A phenylalanine on a β-strand is the landmark of the site studied here on the bacterial large ribosomal subunit protein uL18. Around it, the sheet presents a mixture of polar and hydrophobic side chains, bordered by loops.

Target sequence: MSKRLISKLHNKSQRKARIRSTVIGTTNRPRLSVFVSNLHITAQIIDDSTHKTLIYVTTVGQKSLKGTMTEKAEWVGTEIAKKAKSSKINKVVLDRGGKLYHGRVAKLADAARKEGLEF

Starting design, a helical minibinder of 63 residues: SEQETIGALIAAMHQYMNRDGPLSYEQALSLARRELGVSRAEAARHERDLREHFDPEGLEQHQ

Nothing was measured in the laboratory: all structures and effects on binding were computed.

In the starting complex, the binder's first helix lay across the sheet, presenting Ile10, Ala11, His14 and Gln15. Its third helix brought His53 and Phe54 against that landmark, target Phe35. Each variant was made from, and compared with, the best design so far, called the template.

The edit I10R, in the first helix, weakened the modelled interaction. Binder Ile10 had rested against target Thr42, Thr58 and Val60, whose methyl groups offer a small hydrophobic patch. With arginine, the binder could not be placed reliably, so there were no new contacts to interpret. A long, charged side chain was probably a poor match for that patch.

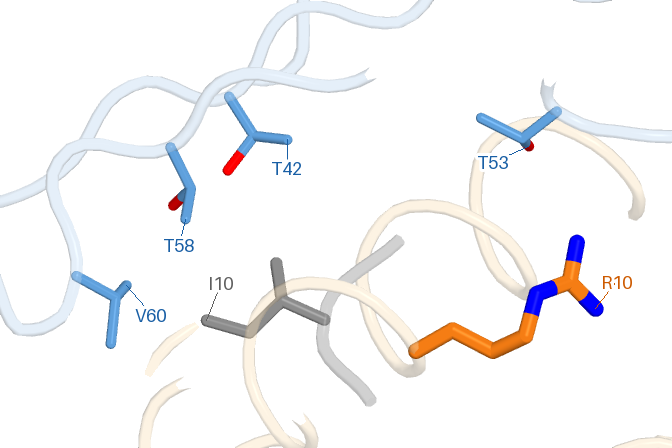
I10R beside target Thr42, Thr53, Thr58 and Val60, with the old side chain in gray, the new one in orange and target residues in blue. Dashes in these pictures mark polar contacts in a single prediction; only those that persist from model to model count as bonds in the text.

A11Y, at the next position, was computed to be unfavorable. Binder Ala11 had sat against target Tyr56 while its backbone formed a hydrogen bond with target Gln44. The variant had no dependable binding geometry, suggesting that the helix ran too close to the sheet here to admit an aromatic ring.

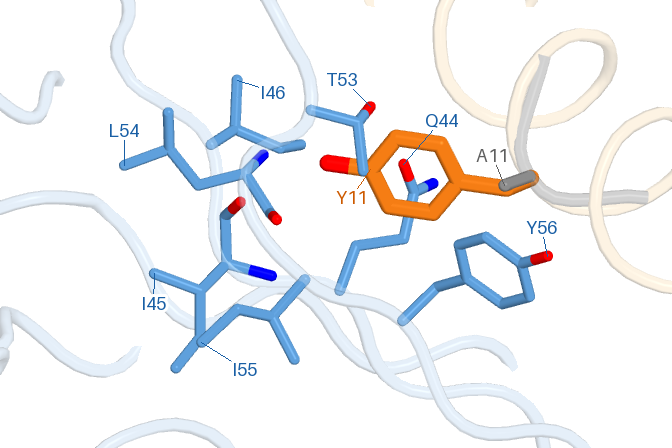
A11Y laid onto the template's pose, among target residues including Gln44, Ile46, Thr53 and Tyr56.

With P22F, in the loop after the first helix, the modelled interaction stayed about the same. The proline had only grazed target His10; the binder shifted, and the phenylalanine grazed target Ser13 instead. A hydrophobic ring generally helps when it is buried, and this one apparently found too little cover. The edit was not kept.

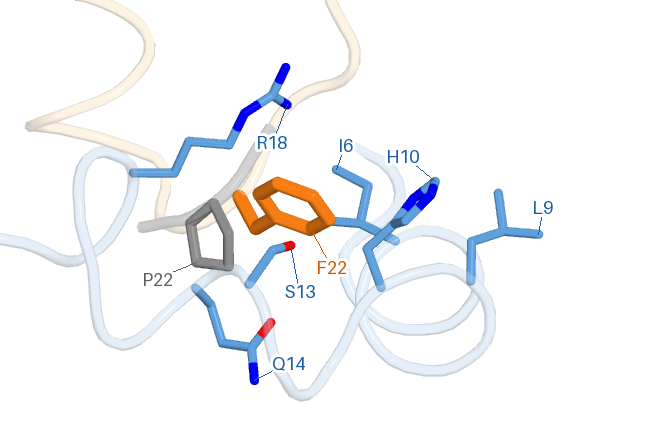
P22F with nearby target residues, including Leu9, His10, Ser13 and Gln14.

The modelled interaction became weaker with I10Q. In place of the isoleucine's fit against target Thr42, Thr58 and Val60, the prediction offered no trustworthy arrangement. Since neutral glutamine and charged arginine both fared worse, the likely common cause was the loss of a branched hydrocarbon, rather than charge alone.

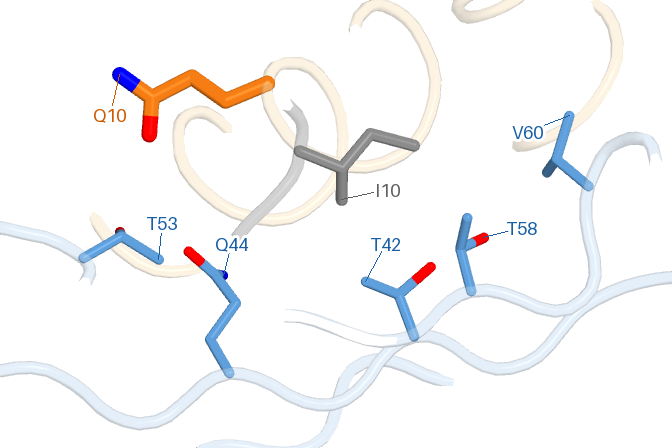
I10Q with target Thr42, Gln44, Thr53, Thr58 and Val60.

I6T, a turn earlier in the helix, was computed to be roughly neutral and was not retained. Binder Ile6 had leaned on target Val60, which the smaller, more polar threonine scarcely reached. Close packing from this position therefore seemed dispensable.

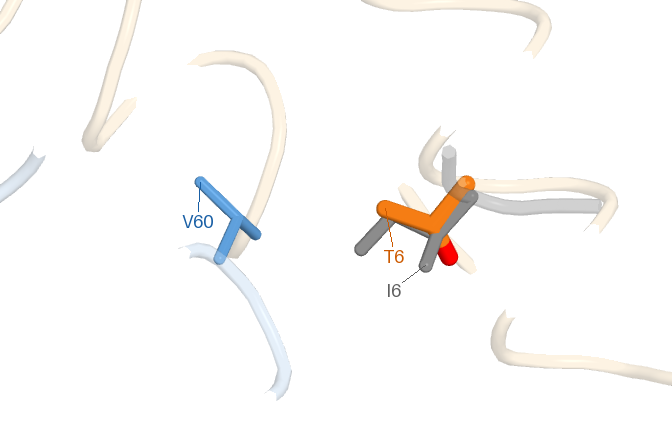
I6T next to target Val60.

The charge reversal E4R left the modelled interaction essentially unchanged. Near the start of the first helix, glutamate and arginine alike only brushed target Tyr56. Binder Gln27, in the second helix, lost its contact with target Leu9 at no evident net cost. The template kept its glutamate.

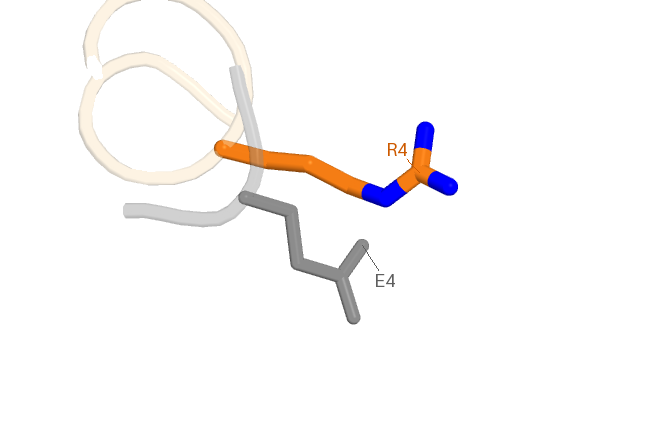
E4R, with no target residue close enough to be drawn.

Q3M made little difference to the modelled interaction and was set aside. Binder Gln3 had hydrogen-bonded to the backbone of target Val60 and lain against Gly61. Methionine, lacking the amide, merely skimmed target Gly61 and Gln62. A hydrogen bond appeared between binder Gln15 and target Thr53, which may have offset the loss.

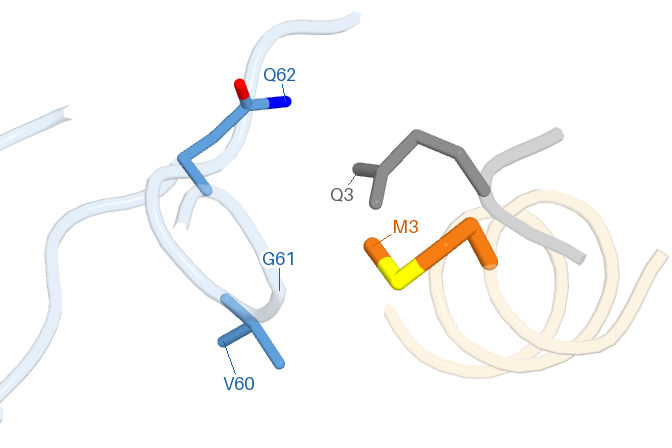
Q3M alongside target Val60, Gly61 and Gln62.

For the loop edit D20T, the computed effect was about neutral, and the template stood. The aspartate had made glancing contact with target His10, and the threonine did the same with target Arg20, while binder Gln27 parted from target Leu9. Together with P22F, this suggested that the binder's loop lay at the margin of the interface.

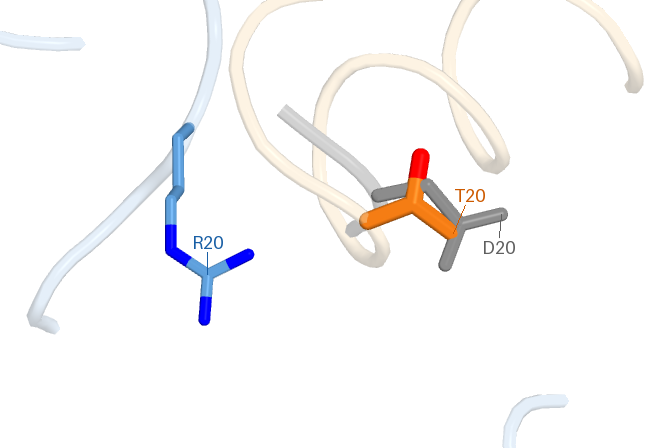
D20T near target Arg20.

D49F, in the third helix, was computed to be unfavorable. Binder Asp49 had lain against target Val60, and with phenylalanine no convincing complex emerged. A hydrophobic neighbor does not guarantee room for a ring: the added bulk may not have fitted, although the contacts did not establish the cause.

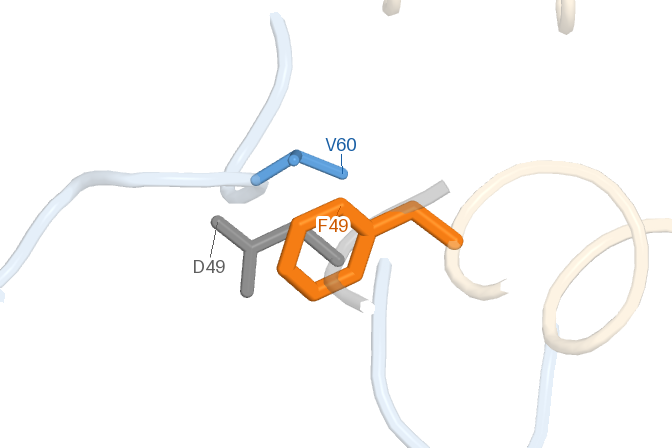
D49F beside target Val60.

A11L gave a weaker modelled interaction. The alanine's close approach to target Tyr56 and Gln44 gave way to an uncertain placement of the binder. An aliphatic and an aromatic replacement had now both done worse, pointing to size as the probable constraint at binder position 11.

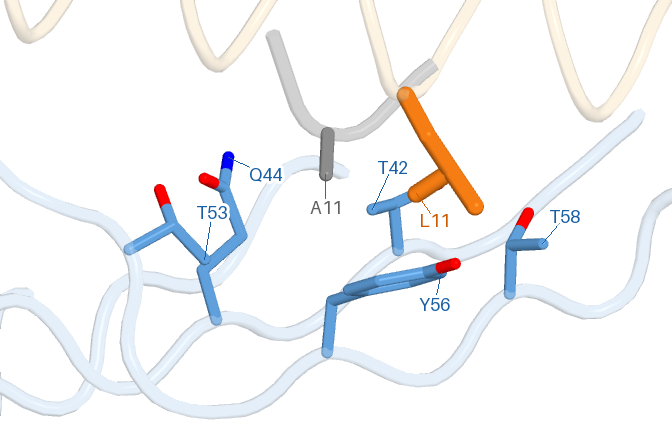
A11L with target Thr42, Gln44, Thr53, Tyr56 and Thr58.

The variant E4Y was computed to be unfavorable. The glutamate had hardly touched target Tyr56, yet with tyrosine the binder's position became unreliable. The contacts did not explain this. Because arginine had been tolerated here, the rigid ring was a likelier cause than the loss of negative charge.

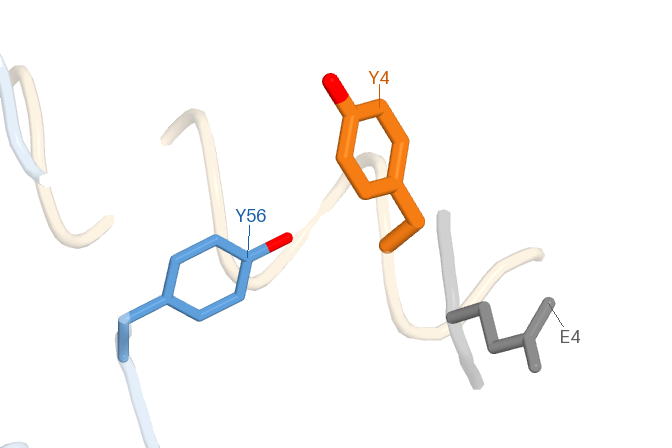
E4Y near target Tyr56.

With H14Y, the modelled interaction grew weaker. Binder His14 had occupied the middle of the site, touching target Ser33, Val34, Phe35 and Gln44 and hydrogen-bonding to the serine and glutamine. The tyrosine variant yielded no credible pose. Its longer side chain plausibly crowded the space between helix and sheet.

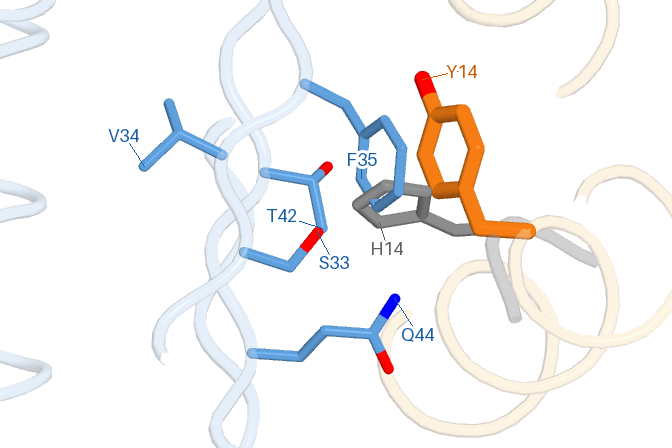
H14Y among target Ser33, Val34, Phe35, Thr42 and Gln44.

I6L strengthened the modelled interaction and became part of the template. Leucine itself only brushed target Val60 and Gly61, where isoleucine had packed against the valine, but the binder moved. Binder His14 now reached target Thr42, binder Met17 met target Phe35, and binder Glu52 hydrogen-bonded to target His40. In exchange, binder Gln3 let go of target Val60 and Gly61, and the backbone of binder Ala8 lost its hydrogen bond to target Tyr56. Isoleucine and threonine both branch next to the backbone, whereas leucine branches farther out and suits a helix better, which may have allowed the new seating.

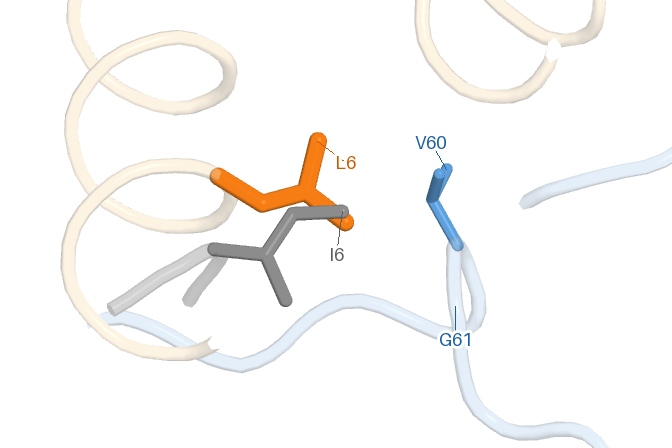
I6L beside target Val60 and Gly61.

On this template, H53F made the modelled interaction far weaker. From the third helix, binder His53 had nestled among target Phe35, His40, Ile41 and Val60, with hydrogen bonds from its side chain to target Ser37 and Thr42 and from its backbone to that same serine. The variant could not be positioned with any certainty. Phenylalanine keeps a flat ring but lacks histidine's nitrogens, so it probably left the pocket's hydroxyl groups without a partner.

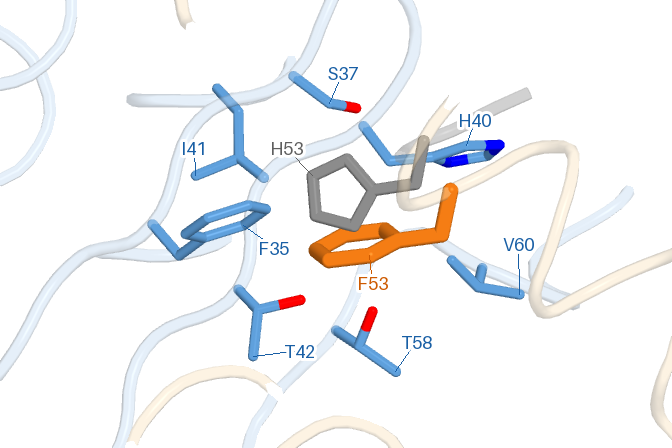
H53F among target residues including Phe35, Ser37, His40, Thr42 and Val60.

E52D was computed to be unfavorable. Binder Glu52 had rested on target Leu39 and hydrogen-bonded to His40 in the same loop; aspartate, a methylene shorter, only grazed target Ser37 and Leu39. As the pose changed, binder His14 left target Thr42, binder Met17 left target Phe35, and binder His53 lost its backbone hydrogen bond to target Ser37, although binder Arg19 gained contact with target His51. With charge conserved, reach appeared to be what mattered.

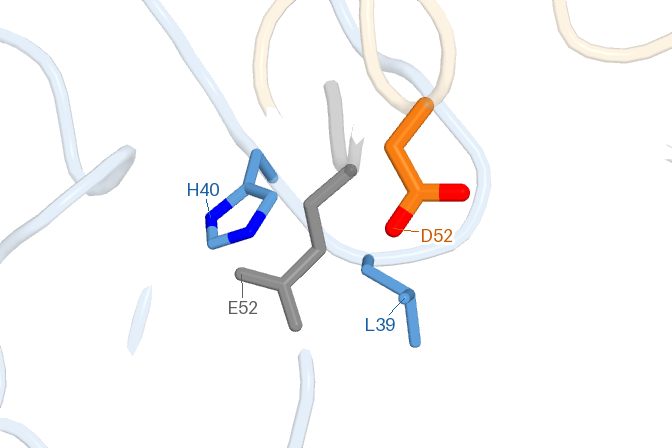
E52D with target Leu39 and His40.

The modelled interaction got stronger with Q15R, and the edit was carried forward. Binder Gln15 had touched target Ile46 and hydrogen-bonded to target Thr53. Arginine did both and extended to target His51, lying against it and hydrogen-bonding to its backbone and side chain. In the adjusted pose, binder Asn18 formed hydrogen bonds with target Arg31 and Asp95, as did binder Arg19 with target His51, while binder Met17 left target Phe35. The broader polar network near the end of the first helix may have accounted for the gain.

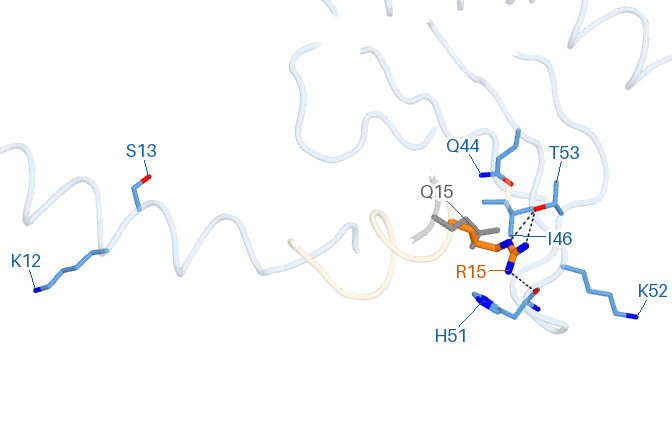
Q15R with target residues including Gln44, Ile46, His51 and Thr53.

H14A made the modelled interaction much stronger and joined I6L+Q15R in the template. Alanine gave up the histidine's hydrogen bonds to target Ser33 and Gln44, keeping contact only with target Phe35. The binder resettled, returning its Met17 to that ring. Binder Arg19 left target His51 for a hydrogen bond to the backbone of target Val23, despite coming near the like charge of target Arg31. With tyrosine worse than histidine and alanine far better, the trend followed size. A small side chain probably let the helix sit more comfortably, and the lost hydrogen bonds may have done little to repay the cost of stripping water from the histidine.

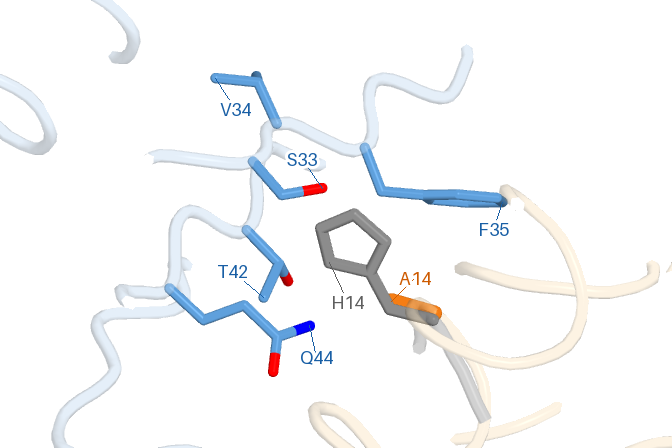
H14A facing target Ser33, Val34, Phe35, Thr42 and Gln44.

R15N left the modelled interaction about where it was, so arginine remained. In the current template, binder Arg15 still met target Ile46 and Thr53 but no longer engaged target His51. Asparagine made only faint contact with target Arg31, Gln44 and Ile46. Arginine's earlier advantage may thus have depended on the pose before H14A, a reminder that an edit's value can change with its neighbors.

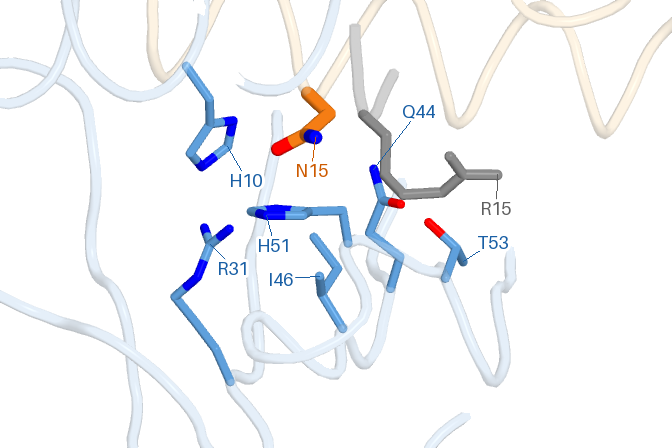
R15N with target residues including Arg31, Gln44, Ile46 and Thr53.

G7P, within the first helix, was computed to be unfavorable. Binder Gly7 had scarcely reached target Tyr56, whereas proline packed against it, so the added contact did not explain the result. Proline lacks a backbone amide hydrogen and tends to bend helices, a cost that probably outweighed the packing.

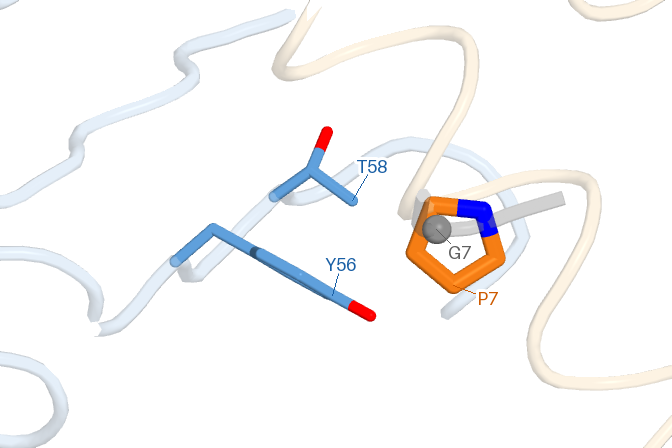
G7P beside target Tyr56 and Thr58.

The best design overall was I6L+H14A+Q15R, with a confidently predicted interface and a modelled interaction far stronger than that of the starting design.

Final sequence: SEQETLGALIAAMARYMNRDGPLSYEQALSLARRELGVSRAEAARHERDLREHFDPEGLEQHQ

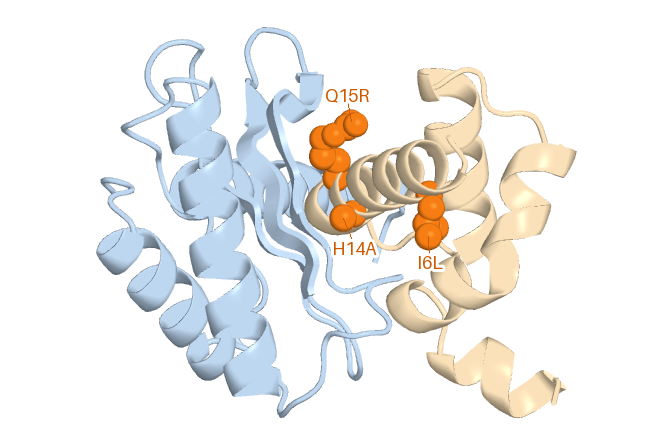
The whole final complex, with the target in pale blue, the binder in pale orange and the side chains changed by I6L+H14A+Q15R as orange spheres.

Against this target, the predictions favored a helix lying close along the sheet. It needed a branched hydrophobic side chain at binder position 10, facing target Thr42, Thr58 and Val60, and small ones at positions 11 and 14, where alanine did best. Leucine was preferred at position 6, apparently for its effect on the pose. Target Phe35 was surrounded by binder Ala14, Met17, His53 and Phe54.

On the third helix, the predictions favored a ring able to form hydrogen bonds at position 53, as histidine did with target Ser37 and Thr42, and glutamate's length at position 52 to reach target His40. At the other edge of the site, binder position 15 accepted arginine or asparagine once Ala14 was present. Binder Arg19 formed a salt bridge with target Asp95, though no variant tested its contribution.

The edits to avoid, by these predictions, were polar replacements at binder position 10, bulk at 11 or 14, an aromatic ring at 4 or 49, a shorter acid at 52, proline at 7 and, above all, a nonpolar ring in place of His53.